Interviewer: The target is a DUF3224 domain-containing protein from Saccharothrix, possibly a single domain of it: MGTQAKSDFEILTWDQDALPGADGGVMATRTTSRHRLSGDIEGEAVAELLMAHAGETYAGIMGMFRVTGSIAGRSGTFVLRNNAVFESGAVRGEVSVVPGSATGELAGLSGDGEYRSEGTRAGVITLDYDLG

The starting binder is a nanobody: QVQLVESGGGLVQAGGSLRLSCAASESISDANYMGWFRQAPGPEREFVATIRWKKDNTYYRNSVKGRFTISRDNAKNTVYLQMNNMKPEDTAVYYCAAMRYGFPYSAEDIDYWGQGTQVTVSS

Computed backbone of the complex, before any changes:
Amino acid sequence: MGTQAKSDFEILTWDQDALPGADGGVMATRTTSRHRLSGDIEGEAVAELLMAHAGETYAGIMGMFRVTGSIAGRSGTFVLRNNAVFESGAVRGEVSVVPGSATGELAGLSGDGEYRSEGTRAGVITLDYDLG
Amino acid sequence: QVQLVESGGGLVQAGGSLRLSCAASESISDANYMGWFRQAPGPEREFVATIRWKKDNTYYRNSVKGRFTISRDNAKNTVYLQMNNMKPEDTAVYYCAAMRYGFPYSAEDIDYWGQGTQVTVSS
């Protein structure tokens, strides 16, 4: 049974470092950030992201979100695989639940979703999910 | 509230140098980056340079690398932009900027803007 969860997210912290060894190539960074989730998903997401910055207007973004909280009142943790781009002031990403990553009342969670934000301050995520 | 105040703008001949300063009204310990954007007649503000406030990471627009140097003095809550070998295309209003999070070259991620200072490069 498929169901859609929709939540706002809001950045709480952002810690970004340059990766070494970028001579002659694009700038690469890693970012750890925390976000509050409000809505059908409630809790906190910790992002661990790698980014490749092409020029001054684009970044390719990959990594994971580790979520602690609830979906529609069912509590647990889960991991979302993230593949995203930053382009022209906006981030757009696609996420999927890492199979076997969910705990608690969310055990067996599967799903795919997307998110969008203008800049990094706040945005909306949707997840089409199934609990088995 | 944090206020950012730029100084050092003015008129300079092509090939010359100019140094901009930006002082914050109070410690900005929650900012990750400070730096400079500029706006020429026409489109939007463009990234020039940013520096990590508590580390030595610097980021430069490609067209200014090797000519501009950003630096900071945390004790004075001040960031500087040394502009050497200036060209007419550097003519713009230069804005001091600070951000808590996001992409250091993105105007959408700037939390605090200064009022701007005019820099004009004559040929």
């Amino acid at each position: 049974m498929g169901t859609q969860a929709k939540s706002d997210f809001e950045i709480l912290t952002w810690d970004q470092d340059a990766l070494p060894g970028a001579d002659g190539g694009v700038m690469a960074t890693r970012t750890t950030s925390r976000h509050r989730l409000s809505g059908d998903i409630e809790g906190e997401a910790v992002a661990e992201l790698l980014m490749a910055h092409a020029g001054e207007t684009y970044a390719g973004i990959m990594g994971m979100f580790r979520v602690t909280g609830s979906i529609a009142g069912r509590s647990g943790t889960f991991v979302l695989r993230n593949n995203a781009v930053f382009e022209s002031g906006a981030v757009r990403g696609e996420v999927s639940v890492v199979p076997g990553s969910a705990t608690g009342e969310l055990a067996g969670l599967s799903g795919d979703g997307e998110y969008r934000s203008e800049g990094t301050r706040a945005g909306v995520i949707t997840l089409d999910y199934d609990l088995g | 509230q944090v206020q950012l105040v730029e100084s050092g703008g003015g008129l300079v001949q092509a090939g010359g140098s100019l140094r901009l300063s930006c002082a914050a009204s109070e410690s900005i310990s929650d900012a990750n980056y400070m730096g400079w954007f500029r706006q020429a007649p026409g489109p939007e503000r463009e990234f020039v340079a940013t520096i990590r406030w508590k580390k030595d990471n610097t980021y430069y627009r490609n067209s200014v690398k090797g000519r501009f140097t950003i630096s900071r003095d945390n004790a004075k809550n001040t960031v500087y932009l040394q502009m050497n070998n200036m060209k007419p295309e550097d003519t713009a209003v230069y804005y001091c900027a600070a951000m808590r999070y996001g992409f250091p070259y993105s105007a959408e991620d700037i939390d605090y803007w200064g009022q701007g200072t005019q820099v004009t490069v004559s040929s």

Where do they meet?

Designer: Mostly along the target's strands. The binder's CDR3 lies against target residues including W14, H53, F86 and, in a loop, T120 and R121. From CDR2, R52 and K55 reach an acidic patch formed by target D15 and D17. Numbering runs sequentially along each chain, without an antibody scheme. All structures and changes in binding here are computed, not measured.

Interviewer: What does N32I do in the binder?

Designer: It is predicted to leave stability about unchanged. In CDR1, N32 only grazes target W14, whereas isoleucine rests against it. That nonpolar contact brings no evident benefit, so the starting design remains the current lead.

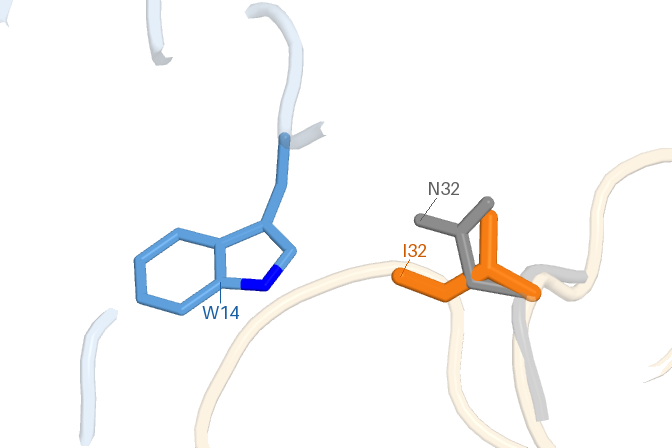
N32I beside target W14, with the old side chain gray, the new one orange and target residues blue. The close-ups each come from a single predicted structure, whose polar contacts are dashed; the discussion ignores those that don't recur across predictions.

Interviewer: And G102T?

Designer: This replacement is predicted to destabilize the complex greatly. G102 in CDR3 makes a backbone hydrogen bond to target W14, and the threonine variant has no reliable pose. Adding a side chain may obstruct that close approach. Glycine stays.

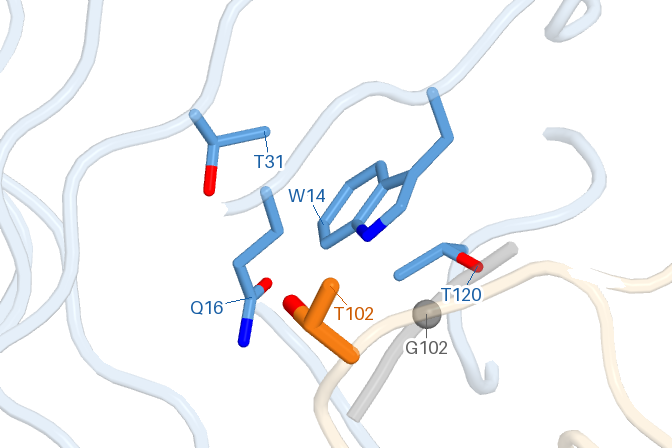
G102T laid onto the earlier design's pose, with target W14, Q16, T31 and T120.

Interviewer: What about Y101K with F103D?

Designer: A large destabilization is predicted. In CDR3, Y101 lies on target I11 and W14, while F103 nestles among target W14, M51, H53, I61, F86, V91 and T120. The variant cannot be placed with confidence. Charges probably suit this largely nonpolar surface poorly, though either replacement could be responsible.

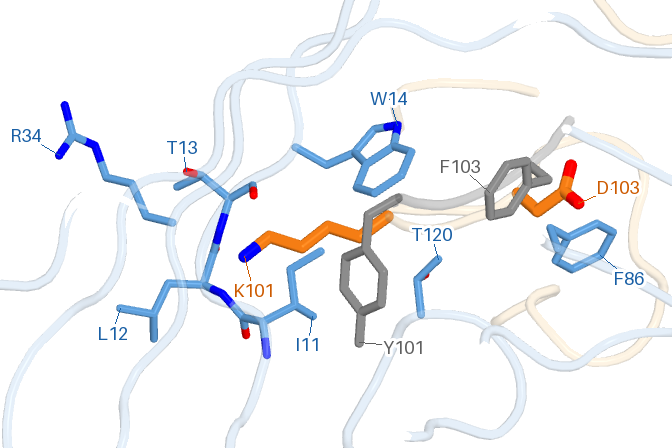
Y101K and F103D laid onto the earlier design's pose, near target I11, W14, F86 and T120.

Interviewer: How does F103N with E108T fare?

Designer: It too is predicted to destabilize the complex severely, leaving no dependable pose. Asparagine is smaller and more polar than phenylalanine and would probably fill its place badly. But E108, also in CDR3, touches target G89, so its replacement may contribute.

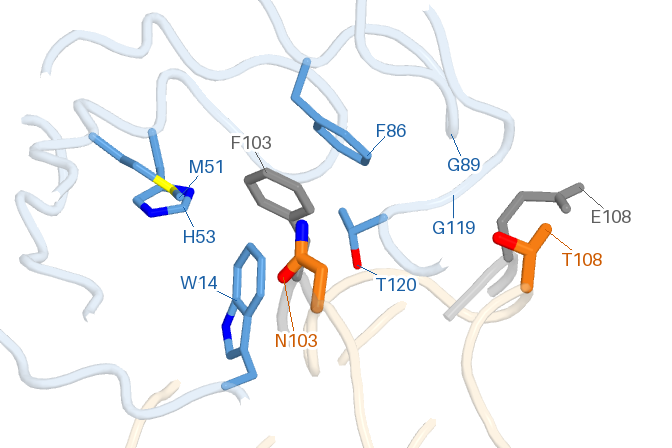
F103N and E108T with target W14, M51, H53, F86 and G89.

Interviewer: What happens with Y101I?

Designer: That is predicted to stabilize the complex. Isoleucine keeps the tyrosine's contacts with target I11 and W14, and adds both packing and a backbone hydrogen bond with target R121. A compact nonpolar side chain may let CDR3 settle closer to that target loop. This variant becomes the current lead.

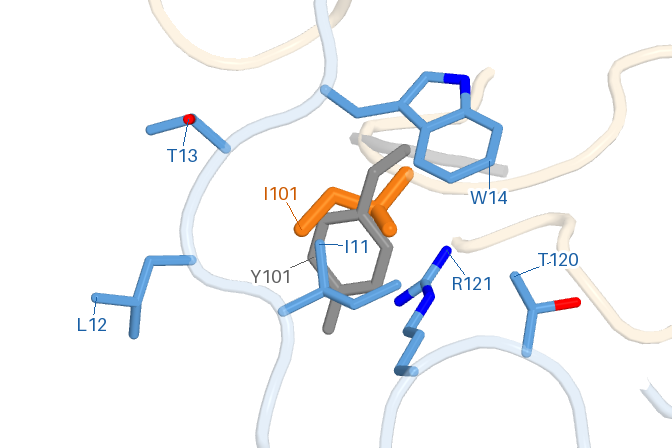
Y101I among target I11, W14, T120 and R121.

Interviewer: And Y33E together with F103L?

Designer: The pair is predicted to destabilize the complex. In the current lead, Y33 of CDR1 hydrogen bonds to target Q16, including its backbone, while glutamate hardly reaches it. Leucine retains only target F86 and T120 from the phenylalanine's contacts. Binder R52 also loses its salt bridge to target D15, and binder Y59 its hydrogen bond to target Q16. The losses are spread out, and neither replacement can be singled out.

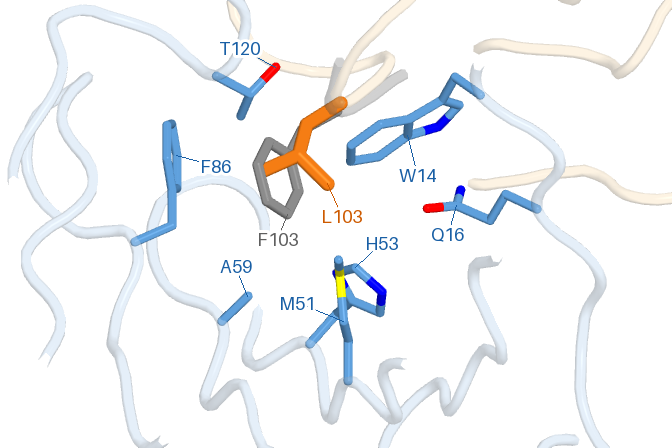
F103L with target W14, M51, H53, F86 and T120.

Interviewer: What comes of N32K and P104G?

Designer: They are predicted to destabilize the complex sharply. Binder N32 hydrogen bonds to the backbone of target W14 in the current lead, and P104 in CDR3 brushes target Q16. The variant's placement is uncertain. A charge may sit badly beside the tryptophan, or glycine might loosen a loop that proline stiffens.

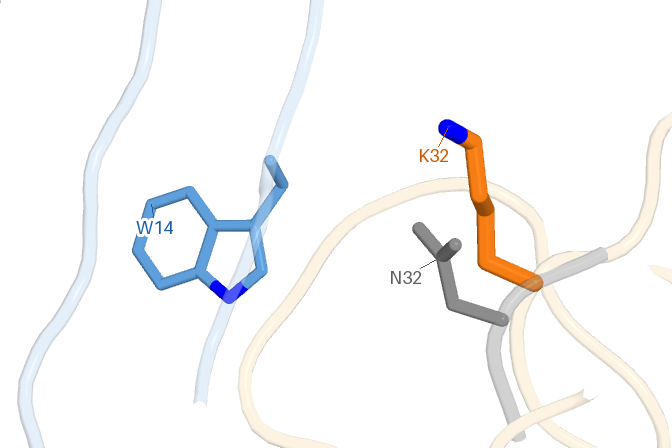
N32K next to target W14.

Interviewer: How about I101D with F103Q?

Designer: The prediction is a much less stable complex, with no trustworthy pose. Both CDR3 positions trade nonpolar side chains for polar ones where they cover target W14 and its surroundings. Burying such groups without hydrogen-bond partners is costly, which may explain the result.

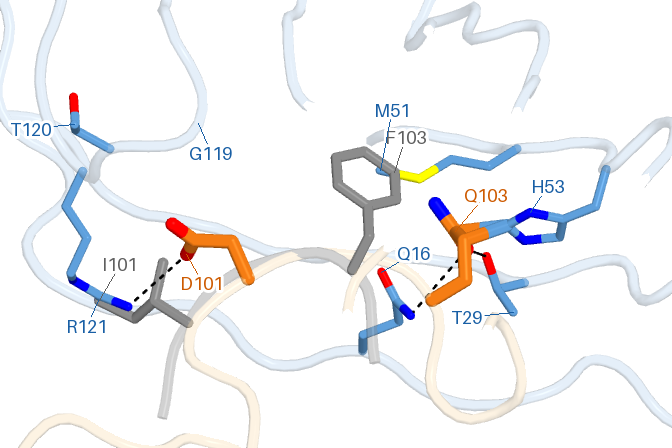
I101D and F103Q with target M51, H53, T120 and R121.

Interviewer: And K55R with Y105M?

Designer: Together they are predicted to destabilize the complex heavily. Binder K55 forms a salt bridge with target D17. Y105 in CDR3 hydrogen bonds to target H53 and lies against H53, E56 and F86. No clear pose emerges, but arginine preserves the charge while methionine lacks the ring and hydroxyl. I suspect the tyrosine's loss, though the pair cannot establish that.

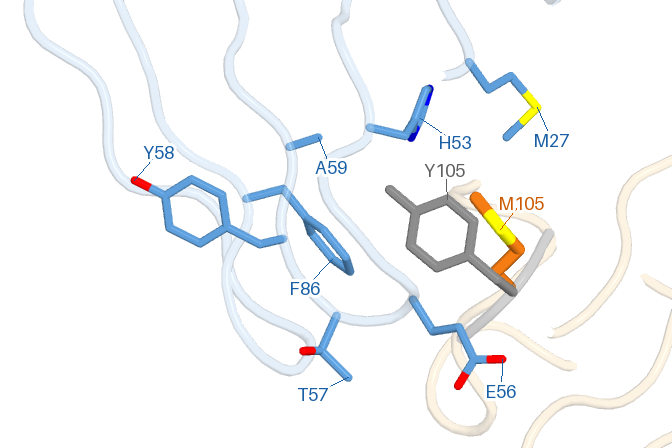
Y105M near target M27, H53, E56 and F86.

Interviewer: What is the effect of Y33K with F103W?

Designer: This variant is predicted to destabilize the complex markedly, and its position on the target is unresolved. Lysine may be unable to reproduce the hydrogen bonds from binder Y33 to target Q16. Tryptophan keeps an aromatic side chain at 103 but could be too bulky for the pocket around target M51, F86 and V91. Either change may be the cause.

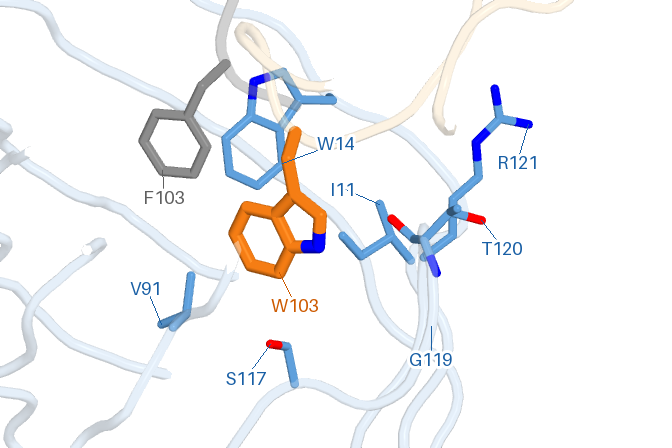
F103W with target I11, W14, V91, T120 and R121.

Interviewer: What do I101F and Y105W give?

Designer: A steep predicted drop in stability. Both enlarge CDR3 side chains already in contact with the target, one at its I11, W14 and R121, the other at its H53, E56 and F86. Crowding or loss of the tyrosine's hydrogen bond is plausible, but the new contacts cannot be read reliably. The current lead still carries only Y101I.

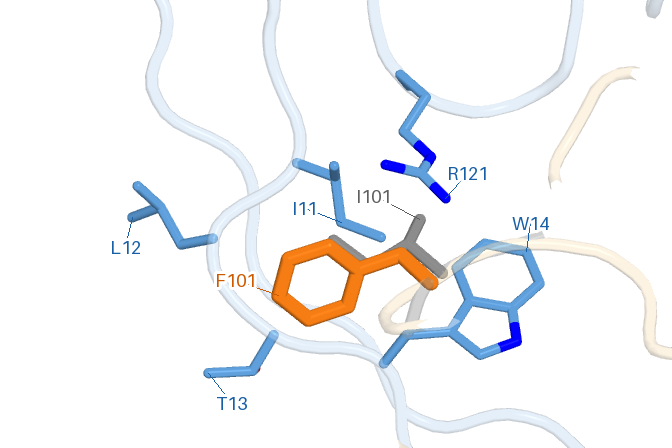
I101F beside target I11, W14 and R121.

Interviewer: And K54S with S106N?

Designer: These are predicted to stabilize the complex. Position 54 in CDR2 makes no lasting contact with the target as either lysine or serine. In CDR3, asparagine leans on target F86, as serine does, and elsewhere binder Y33 loses a hydrogen bond to target Q16. The contacts do not explain the gain or show which replacement supplies it. Both join Y101I in the current lead.

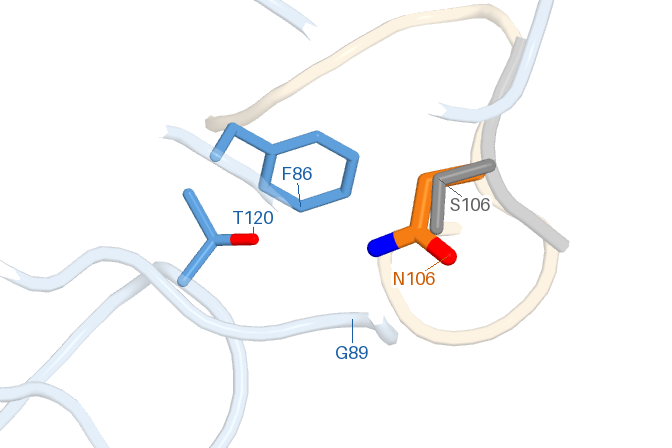
S106N with target F86, G89 and T120.

Interviewer: How does M99R fare?

Designer: It is predicted to destabilize the complex greatly. M99 in CDR3 only skims target R121, and the arginine variant has no convincing pose. Losing so slight a contact hardly accounts for the result. The longer, charged side chain may fit poorly among its present neighbours. The current lead is unchanged.

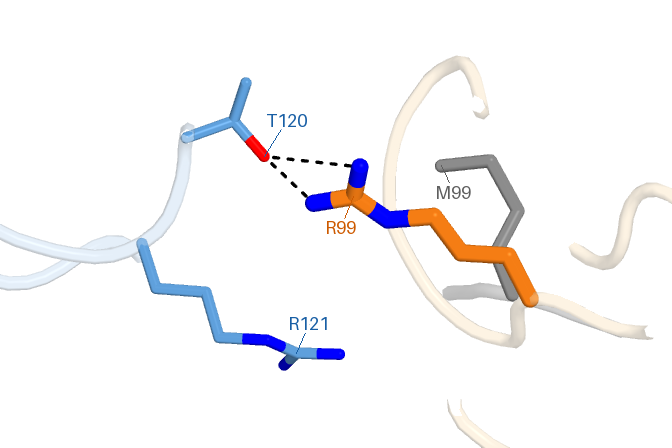
M99R near target T120 and R121.

Interviewer: What about G102A?

Designer: The complex is predicted to be far less stable. Glycine supplies the backbone hydrogen bond to target W14, and with alanine, as with threonine, the binder cannot be placed reliably. Since just a methyl group has this effect, I infer that there is no room for a side chain, or that the loop needs a bend that glycine adopts most easily.

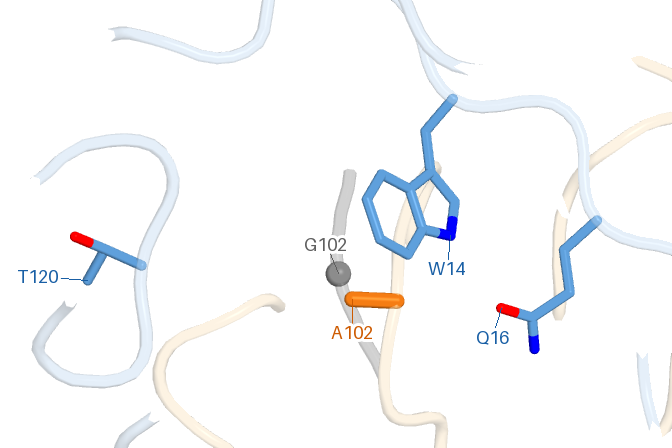
G102A with target W14, Q16 and T120.

Interviewer: What happens with N32Y and M99R together?

Designer: The pair is predicted to stabilize the complex greatly. Binder Y32 gives up the asparagine's faint touch on target W14, and R99 only brushes target W14, Q16 and R121. The clearer changes are elsewhere. Binder Y33 now rests on target W14 and hydrogen bonds to its backbone, binder R52 gains packing against target Q16, and binder F103 loses its contact with target W14.

M99R alone is strongly destabilizing in the predictions for the same lead, so its effect depends on position 32. The two side chains may reposition CDR1 and CDR3 together, although no variant shows what N32Y does by itself. Both are carried into the current lead.

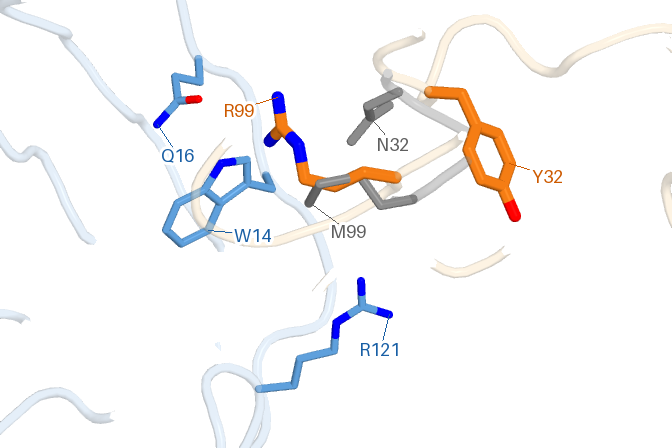
N32Y and M99R with target W14, Q16 and R121.

Interviewer: And F103M?

Designer: Predicted stability stays about the same. Methionine keeps the phenylalanine's contacts with target M51, F86 and T120 and drops those with target H53 and V91. A flexible nonpolar chain apparently fills enough of the pocket, so a ring seems dispensable in this setting. With no clear gain, the current lead keeps phenylalanine.

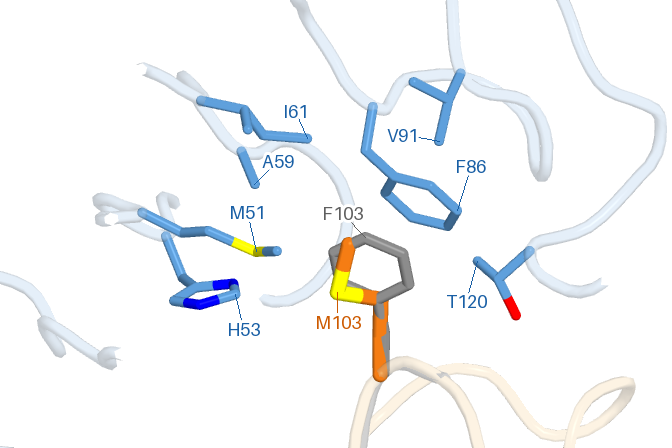
F103M among target M51, H53, F86, V91 and T120.

Interviewer: What do N106Q and D111N do?

Designer: They are predicted to destabilize the complex severely. In CDR3, N106 lies against target F86 and D111 forms a salt bridge with target R121. The variant's contacts are too uncertain to read. Asparagine removes the charge that the bridge needs, which is a plausible cause, but the longer glutamine might also crowd target F86. Neither is kept.

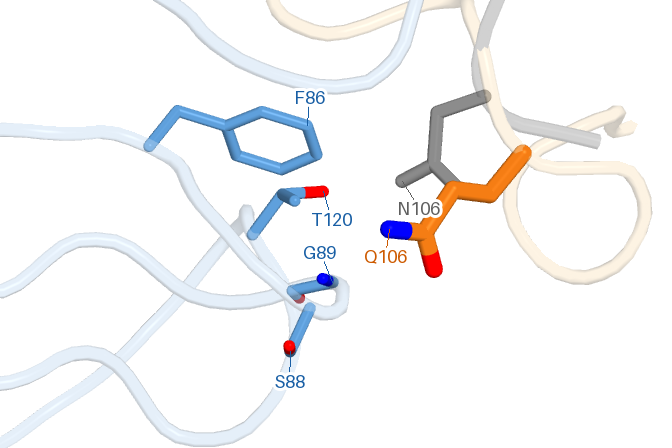
N106Q laid onto the earlier design's pose, with target F86, S88, G89 and T120.

Interviewer: Which design comes out best overall?

Designer: The one carrying N32Y, K54S, M99R, Y101I and S106N. Its complex is predicted to be far more stable than the starting one, and its interface is modelled with confidence. Its sequence is: QVQLVESGGGLVQAGGSLRLSCAASESISDAYYMGWFRQAPGPEREFVATIRWSKDNTYYRNSVKGRFTISRDNAKNTVYLQMNNMKPEDTAVYYCAARRIGFPYNAEDIDYWGQGTQVTVSS

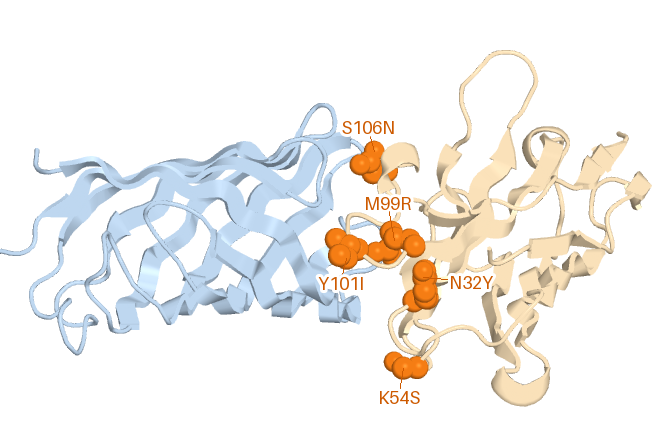
The whole final complex, with the target pale blue, the binder pale orange and the side chains that differ from the start as orange spheres.

Interviewer: So what does this target want from a binder?

Designer: The predictions favor a closely fitted CDR3. They prefer a compact nonpolar isoleucine at 101 against target I11, W14 and R121, and glycine at 102 for the backbone hydrogen bond to target W14. Phenylalanine or methionine at 103 fills the pocket by target M51, F86 and T120, and tyrosine at 105 offers both a ring and a hydrogen bond to target H53.

Around that core, the favored design matches charges: binder R52 and K55 meet the acidic patch of target D15 and D17, framework R61 meets target E56, and binder D111 meets target R121. Binder Y33 hydrogen bonds to the target's backbone at W14 and Q16, and binder D109 to target T120. No variant tests these outer contacts singly.

The predictions argue against any side chain at 102, and against arginine at 99 without tyrosine at 32. Charged or polar residues at 101 and 103, and bulkier rings at 101, 103 and 105, also look best avoided, though that evidence comes mostly from paired replacements.